Student: The target is an HTH cro/C1-type domain-containing protein: MQSPLRILRKSQGMTLSCVAKGVDIDPGNLSRIERGQQIASLDIAERLVRFFSGKINELEILYPHRYSNCTGASTDIKPQE

The starting antibody Fv, numbered sequentially along each chain, is: VH: QVQLVQSGAEVKKPGASVKVSCKGSGYTFADHDLHWVRQAPGQRLEWIGEIGPLSGREYYNQKFKGRVTLTVDISASTAYMELSSLRSEDTAVYYCARQTFDDDDDESFDVWGQGTLVTVSS VL: DVVMTQSPLSLPVTPGEPASISCRSSQSLEGLIGPTGLNWYLQKPGQSPQLLIYGVSNRFSGVPDRFSGSGSGTDFTLKISRVEAEDVGVYYCMQAFYNQITFGQGTKVEIK

The predicted pose of the binder on its target:
């Protein structure tokens, strides 16, 4: 199951590079945000919402695991001890 | 015509630092994260870290903690890797590599620099 | 860190014969929609690595169709259906599924 952000971006035929440029972040950052391996800052989340004209909300960007099923979270960030 | 061109070979003494440059051409530099990988003689490829060209945000292999610094000059389409406190085991060919994002499954290194030999000897 | 283990480490082949290289990861590379983040590179003698296969099974542009990738979970395979003289070199698998990128030991393919 893909994150809501990745689904939306792909549904509009946009590349990671295109969206990343539009919100002034690196494409690698956007990829990690979409895969749930990096948490977007509140500022980046707000810019993404504006970029997509409100078709996605901040919660869907900040907490993609809520939308990919509780057990199916894709991120494998090593737990901090 | 997409190219990554690296600076020339370096010979250094233990304890010194080295700074390797990697200039991208033939593509929009800001569209691709840049990675650094090294290969000691007869050894496997070893990932050093990555840098995002717009933000300058770095991610490092934990093995290199505190010794490696990645930077970028986006106006010059050039990335730099500086490795400090050099040891003889840091003798290796150092590569820069461009990461592509053309496809969901394609977060691979599609273009590599020619490599820079760094020799650390007393 | 995820350990990538290749076998064999040395693979002498006769031209025209098939070759198969195994890559095993210490942790699963299964994403939500299938295996991903497993790439194959060829380093020809004296050259930089070059991309062959990305995303487990996708051939990079210009790569001959005699190269194919497959696998899932922790077990991945690169196959060369008919080895040619230009295929000599060291083949590496790489995982970019996790934050710490790691490579296999390499498999040296050489002509008998």
């Amino acid at each position: 199951m893909q994150s809501p952000l990745r689904i939306l971006r792909k549904s509009q035929g946009m590349t990671l590079s295109c969206v990343a440029k539009g919100v002034d972040i690196d494409p690698g950052n956007l990829s990690r945000i979409e895969r749930g391996q990096q948490i977007a800052s509140l500022d980046i989340a707000e810019r993404l919402v504006r970029f997509f004209s409100g078709k996605i909300n901040e919660l869907e960007i900040l907490y993609p695991h809520r939308y990919s099923n509780c057990t199916g979270a894709s991120t494998d960030i090593k737990p901090q001890e | 015509q997409v190219q990554l061109v690296q600076s020339g070979a370096e010979v250094k003494k233990p304890g010194a630092s080295v700074k390797v440059s990697c200039k991208g051409s033939g593509y929009t530099f800001a569209d691709h994260d840049l990675h650094w990988v090294r290969q000691a003689p007869g050894q496997r490829l070893e990932w050093i870290g990555e840098i995002g060209p717009l933000s300058g945000r770095e991610y490092y292999n934990q093995k290199f903690k505190g010794r490696v610094t990645l930077t970028v000059d986006i106006s010059a389409s050039t990335a730099y890797m500086e490795l400090s406190s050099l040891r003889s085991e840091d003798t290796a060919v150092y590569y820069c590599a461009r990461q592509t994002f053309d496809d969901d499954d394609d977060e691979s290194f599609d273009v590599w620099g020619q490599g820079t030999l760094v020799t650390v000897s007393s | 860190d995820v350990v990538m283990t290749q076998s064999p480490l040395s693979l002498p082949v006769t031209p025209g014969e098939p070759a198969s290289i195994s890559c095993r990861s210490s942790q699963s590379l299964e994403g939500l929609i299938g295996p991903t983040g497993l790439n194959w590179y060829l380093q020809k003698p004296g050259q930089s690595p070059q991309l062959l296969i990305y995303g487990v099974s996708n051939r990079f542009s210009g790569v001959p169709d005699r190269f194919s990738g497959s696998g899932s979970g922790t077990d991945f395979t690169l196959k060369i259906s008919r080895v040619e003289a230009e295929d000599v070199g060291v083949y590496y698998c790489m995982q970019a599924f996790y934050n710490q990128i790691t490579f296999g030991q390499g498999t040296k393919v050489e002509i008998k």

Tutor: All structures and binding outcomes here are computed predictions, not assay measurements.

Student: What does VH D31Y+R57S do?

Tutor: VH D31 forms a salt bridge with target K21 and a backbone hydrogen bond to S17, while VH R57 grazes target N29 and Q38. Predicted affinity decreases relative to the start, which is kept. No reliable pose emerges to explain why.

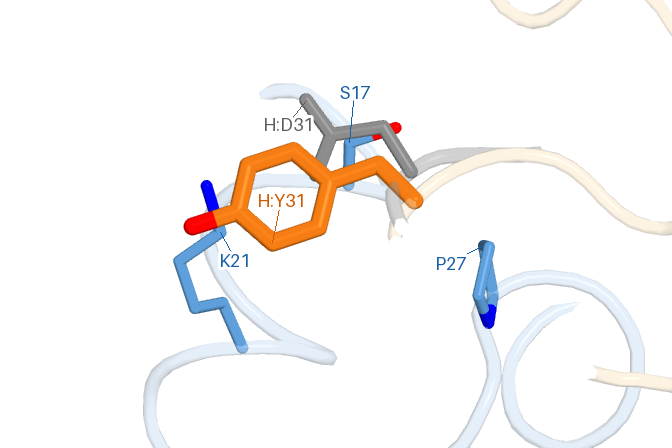
VH D31Y is overlaid on the earlier pose near target S17, K21 and P27, with the old side chain gray, the new one orange and target residues blue. The close-ups each come from a single predicted structure, whose polar contacts are dashed; only those that persist from model to model count as bonds in the text.

Student: And VH R57S alone?

Tutor: Predicted affinity increases, making this mutant the best design so far. The pose shifts, VH S57 hydrogen-bonds to target D26 and N29, and VH D106 gains a salt bridge with target R35. A small hydroxyl probably fits here better than a long arginine. This also points to VH D31Y as the liability in the previous pair.

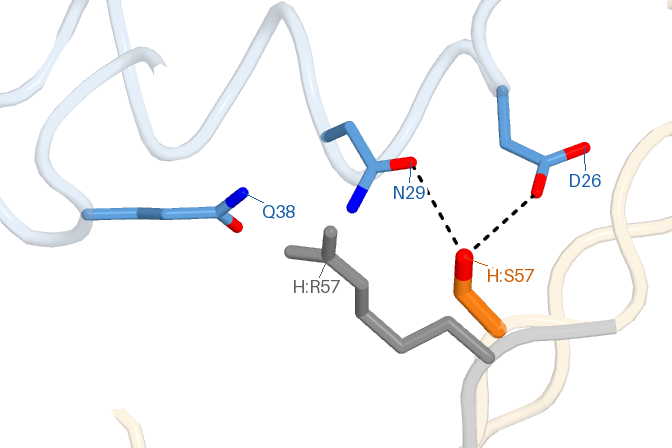
VH R57S is shown with target D26, N29 and Q38.

Student: What about adding VH H32L?

Tutor: The histidine only brushes target P27, yet predicted affinity decreases sharply with leucine. The mutant has no dependable pose, and that faint contact does not explain the loss.

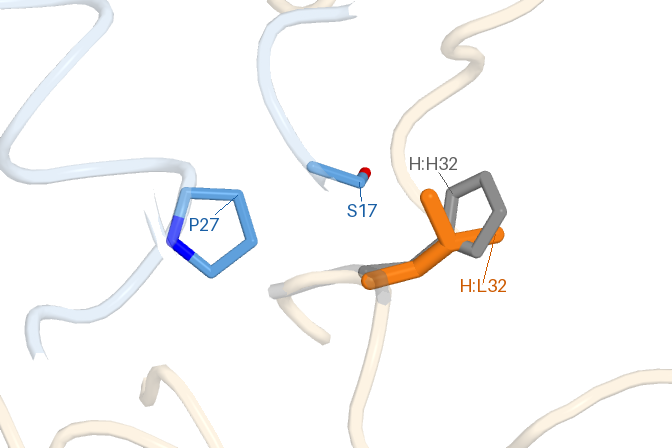
VH H32L is overlaid on the earlier pose beside target S17 and P27.

Student: How does VH A30T + VL I33F fare?

Tutor: VH A30 skims target P27, and VL I33 rests against target Q2. The pair brings a large increase in predicted affinity and joins VH R57S in the best design so far. VH T30 hydrogen-bonds to target K21, while VL F33 lies against target M1, Q2, S3, R35, P64 and H65. VH G56 also gains a backbone hydrogen bond to target D26. Both the added polar contacts and the ring's wider coverage may help, but neither mutation is tested alone.

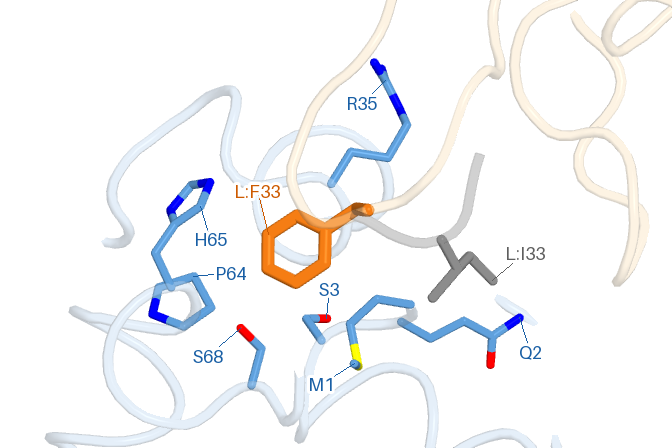
VL I33F is shown among target M1, Q2, S3, R35, P64 and H65, with the old binder overlaid on the new pose.

Student: What happens with VH S55T+D103Y?

Tutor: The VH S55 backbone hydrogen-bonds to target D26. VH D103 forms a salt bridge with target R9 and meets K10 through packing and a backbone hydrogen bond. Predicted affinity decreases greatly. VH T55 adds contacts with target I25 and D26, but VH Y103 merely grazes target K10. The lost charge pair may outweigh the added packing.

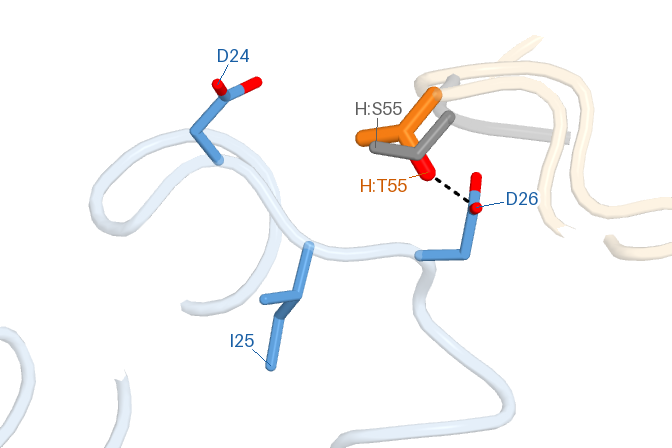
VH S55T is shown with target D24, I25 and D26.

Student: And VH E107L?

Tutor: The glutamate lies against target R35 in a salt bridge. Replacing it causes a steep decrease in predicted affinity. Leucine finds no lasting contact and the pose moves, suggesting that this arginine needs a charged partner.

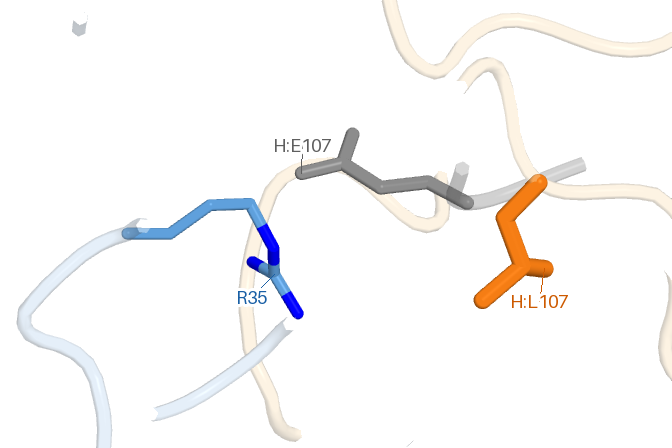
VH E107L is shown with target R35.

Student: What does VH S55Y do?

Tutor: This replaces the serine whose backbone bonds to target D26, and predicted affinity decreases strongly. Tyrosine makes no stable contact, the binder shifts, and VL F33 loses target R35 and P64. The ring is probably too bulky for this part of CDR-H2.

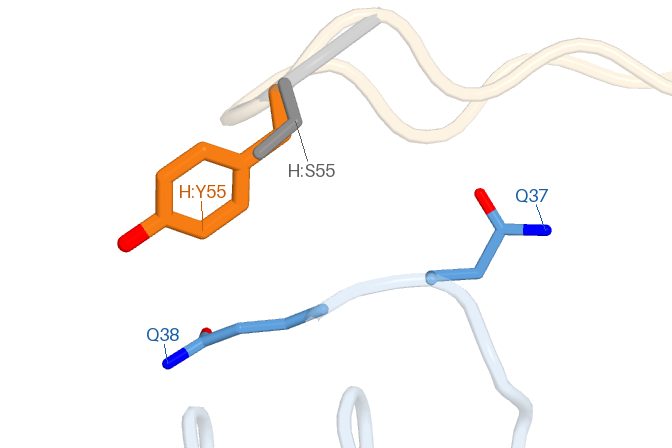
VH S55Y is shown near target Q37 and Q38, with the old binder overlaid on the new pose.

Student: How about VH D106Y+E107D?

Tutor: Both original residues pair with target R35, and VH D106 also bridges to target R6, touches L16 and hydrogen-bonds to S31. There is a large decrease in predicted affinity. In the altered pose, VH Y106 has no steady partner, while VH D107 reaches target S31 and R35. The neighboring acid apparently cannot substitute fully, though the mutations' effects are not separated.

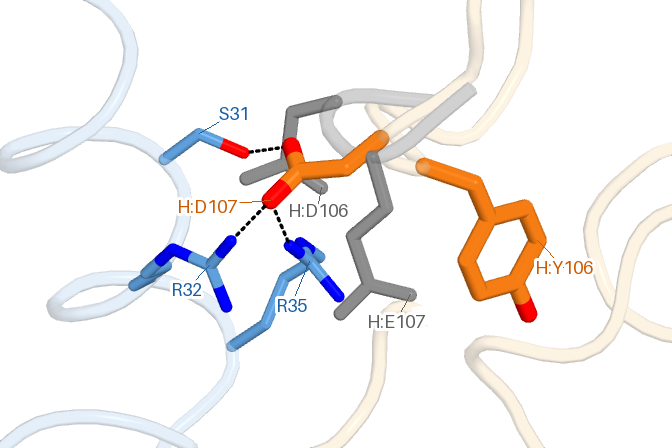
VH D106Y+E107D is shown near target S31, R32 and R35, with the old binder overlaid on the new pose.

Student: And VH D106N?

Tutor: The aspartate between target R6 and R35 becomes a neutral amide, and predicted affinity decreases sharply. The pose changes and asparagine holds no persistent contact. Since the two side chains are similar in size, the charge is probably what matters.

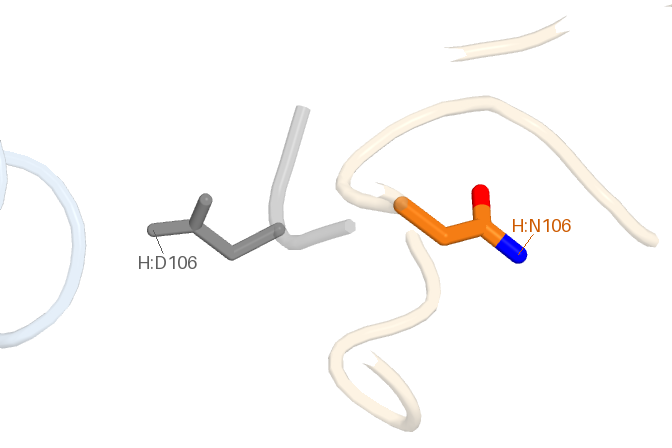
VH D106N is shown with the old binder overlaid on the new pose.

Student: What does VH D103Y do by itself?

Tutor: It removes the aspartate at target R9 and K10, with a large decrease in predicted affinity. Tyrosine contacts target K10 and G13 and hydrogen-bonds to the K10 backbone, but these contacts seem a poor exchange for the R9 salt bridge.

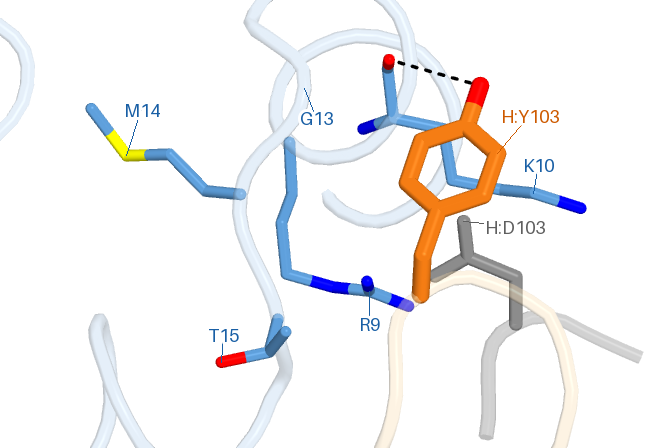
VH D103Y is shown with target R9, K10 and G13.

Student: What about VH Y59K?

Tutor: The tyrosine hydrogen-bonds to target N29 and Q38 and leans on R32. Predicted affinity decreases. Lysine still touches target R32, but loses those hydrogen bonds and brings positive charges together, which is likely repulsive. VL N99 also loses its hydrogen bond to that arginine.

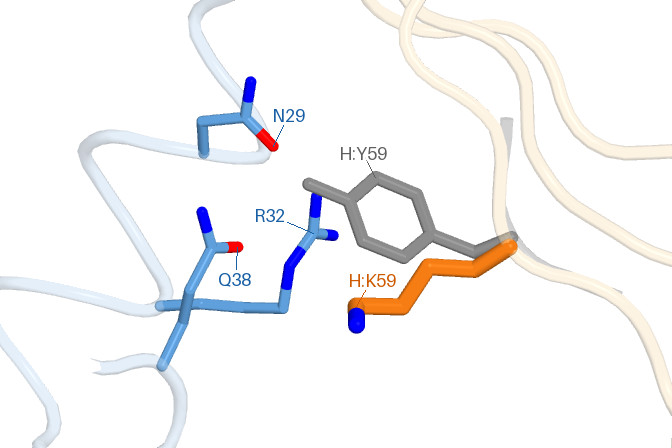
VH Y59K is shown with target N29, R32 and Q38.

Student: How does VH D103T compare?

Tutor: With threonine replacing the acid that pairs with target R9, predicted affinity decreases greatly. The binder shifts, and VH T103 only skims target R9 and T15. A small polar side chain is apparently not enough.

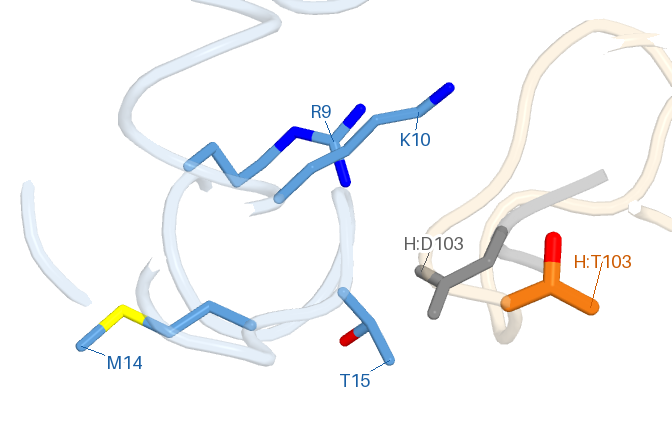
VH D103T is shown with target R9, K10, M14 and T15.

Student: And VH G52T+G56A?

Tutor: Both glycines sit by target D26, VH G52 in light contact and VH G56 through a backbone hydrogen bond. Predicted affinity decreases steeply, and no trustworthy pose results. The loop may need glycine's small size or backbone freedom, but either mutation could be responsible.

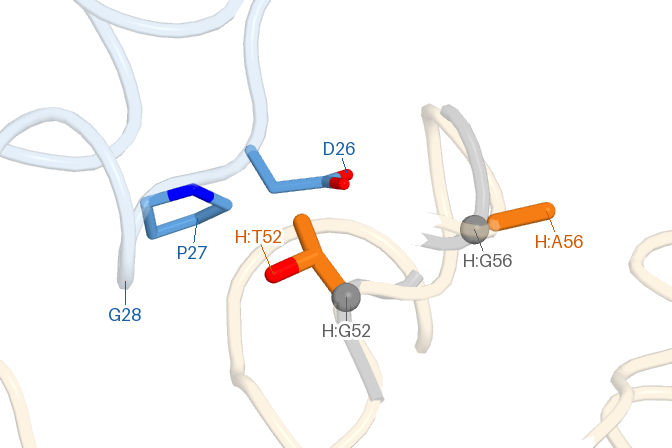
VH G52T+G56A is overlaid on the earlier pose near target D26, P27 and G28.

Student: What comes of VH P53H+E107W?

Tutor: VH P53 nestles against target D26 and P27, and VH E107 pairs with target R35. The decrease in predicted affinity is large. The pose moves, VH H53 scarcely reaches target D26, and VH W107 has no settled contact. Losing the salt bridge probably hurts, as with VH E107L, while the proline's share is unclear.

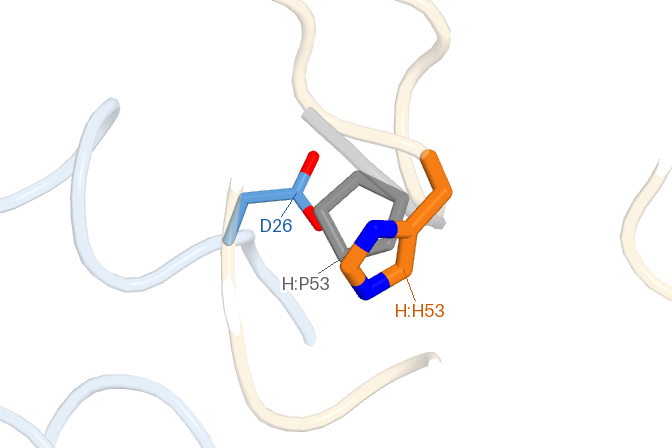
VH P53H is shown beside target D26, with the old binder overlaid on the new pose.

Student: What about VH D31F?

Tutor: The aspartate contacts target S17 and forms a salt bridge with K21. Predicted affinity decreases sharply, and the pose is uncertain. Together with VH D31Y, this suggests that an aromatic ring cannot replace the acid facing that lysine.

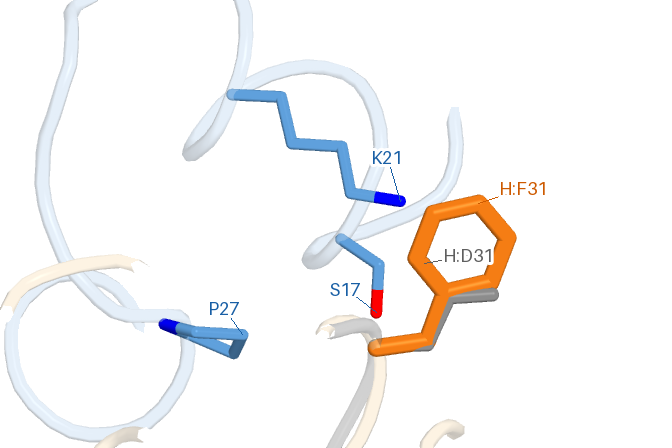
VH D31F is overlaid on the earlier pose near target S17, K21 and P27.

Student: And VH D106L+E107P?

Tutor: This replaces the acids that between them engage target R6 and R35. Predicted affinity decreases greatly, with no reliable pose. Lost charge pairing is a plausible cause, and proline may also distort the loop.

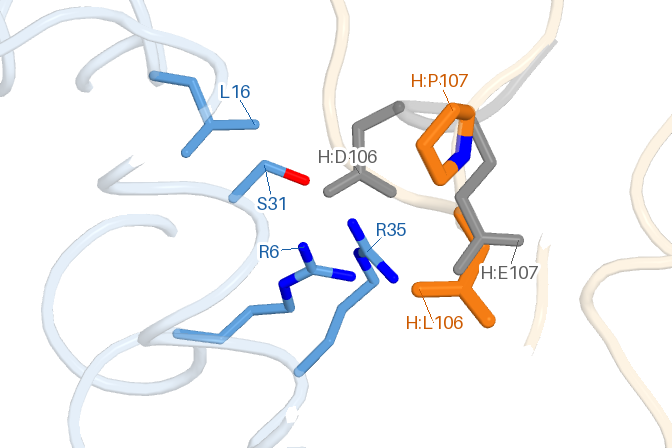
VH D106L+E107P is overlaid on the earlier pose near target R6, L16, S31 and R35.

Student: What does VH D103E do?

Tutor: It lengthens the acid at target R9 and K10 by one methylene group. Predicted affinity decreases strongly. Glutamate only brushes target K10 and makes no bridge to R9. Alongside the tyrosine and threonine mutants, this suggests that the site needs aspartate's length as well as its charge.

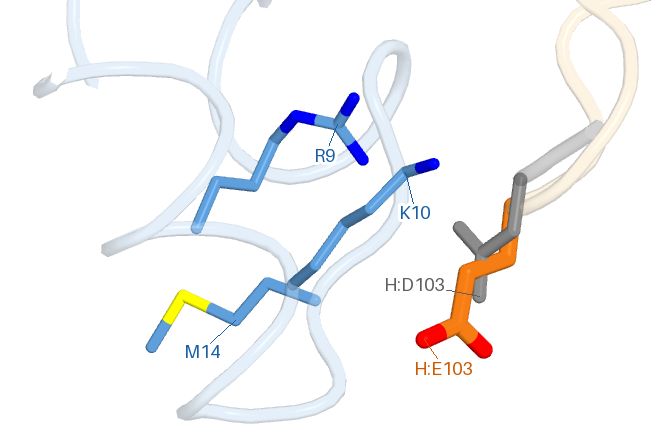
VH D103E is shown with target R9, K10 and M14.

Student: Which design is best overall?

Tutor: VH A30T+R57S + VL I33F, which has a confidently modelled interface and a large increase in predicted affinity over the start: VH: QVQLVQSGAEVKKPGASVKVSCKGSGYTFTDHDLHWVRQAPGQRLEWIGEIGPLSGSEYYNQKFKGRVTLTVDISASTAYMELSSLRSEDTAVYYCARQTFDDDDDESFDVWGQGTLVTVSS VL: DVVMTQSPLSLPVTPGEPASISCRSSQSLEGLFGPTGLNWYLQKPGQSPQLLIYGVSNRFSGVPDRFSGSGSGTDFTLKISRVEAEDVGVYYCMQAFYNQITFGQGTKVEIK

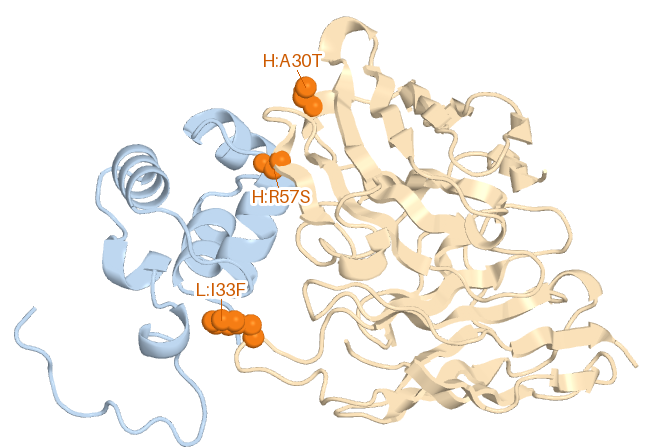
The whole complex shows the target in pale blue and the binder in pale orange, with VH T30, VH S57 and VL F33 as orange spheres.

Student: So what does this target want from a binder?

Tutor: The predictions favor acids facing its basic residues: VH D31 at target K21, VH D103 at target R9, VH D106 at target R6 and R35, and VH E107 at target R35. VH E50 pairs with target R32, and VH F101 covers target L16, P27, G28 and S31, though neither position is varied.

Around target D26 and N29, they favor a compact CDR-H2 that offers backbone hydrogen bonds, with serines at VH 55 and 57 and the glycines retained. They also favor keeping VH H32 and Y59, and combining the hydroxyl of VH T30 near target K21 with the ring of VL F33 against the target's N-terminus, P64 and H65.

They disfavor neutralizing the acids that are varied here, lengthening VH D103, crowding CDR-H2, or placing a positive charge beside target R32.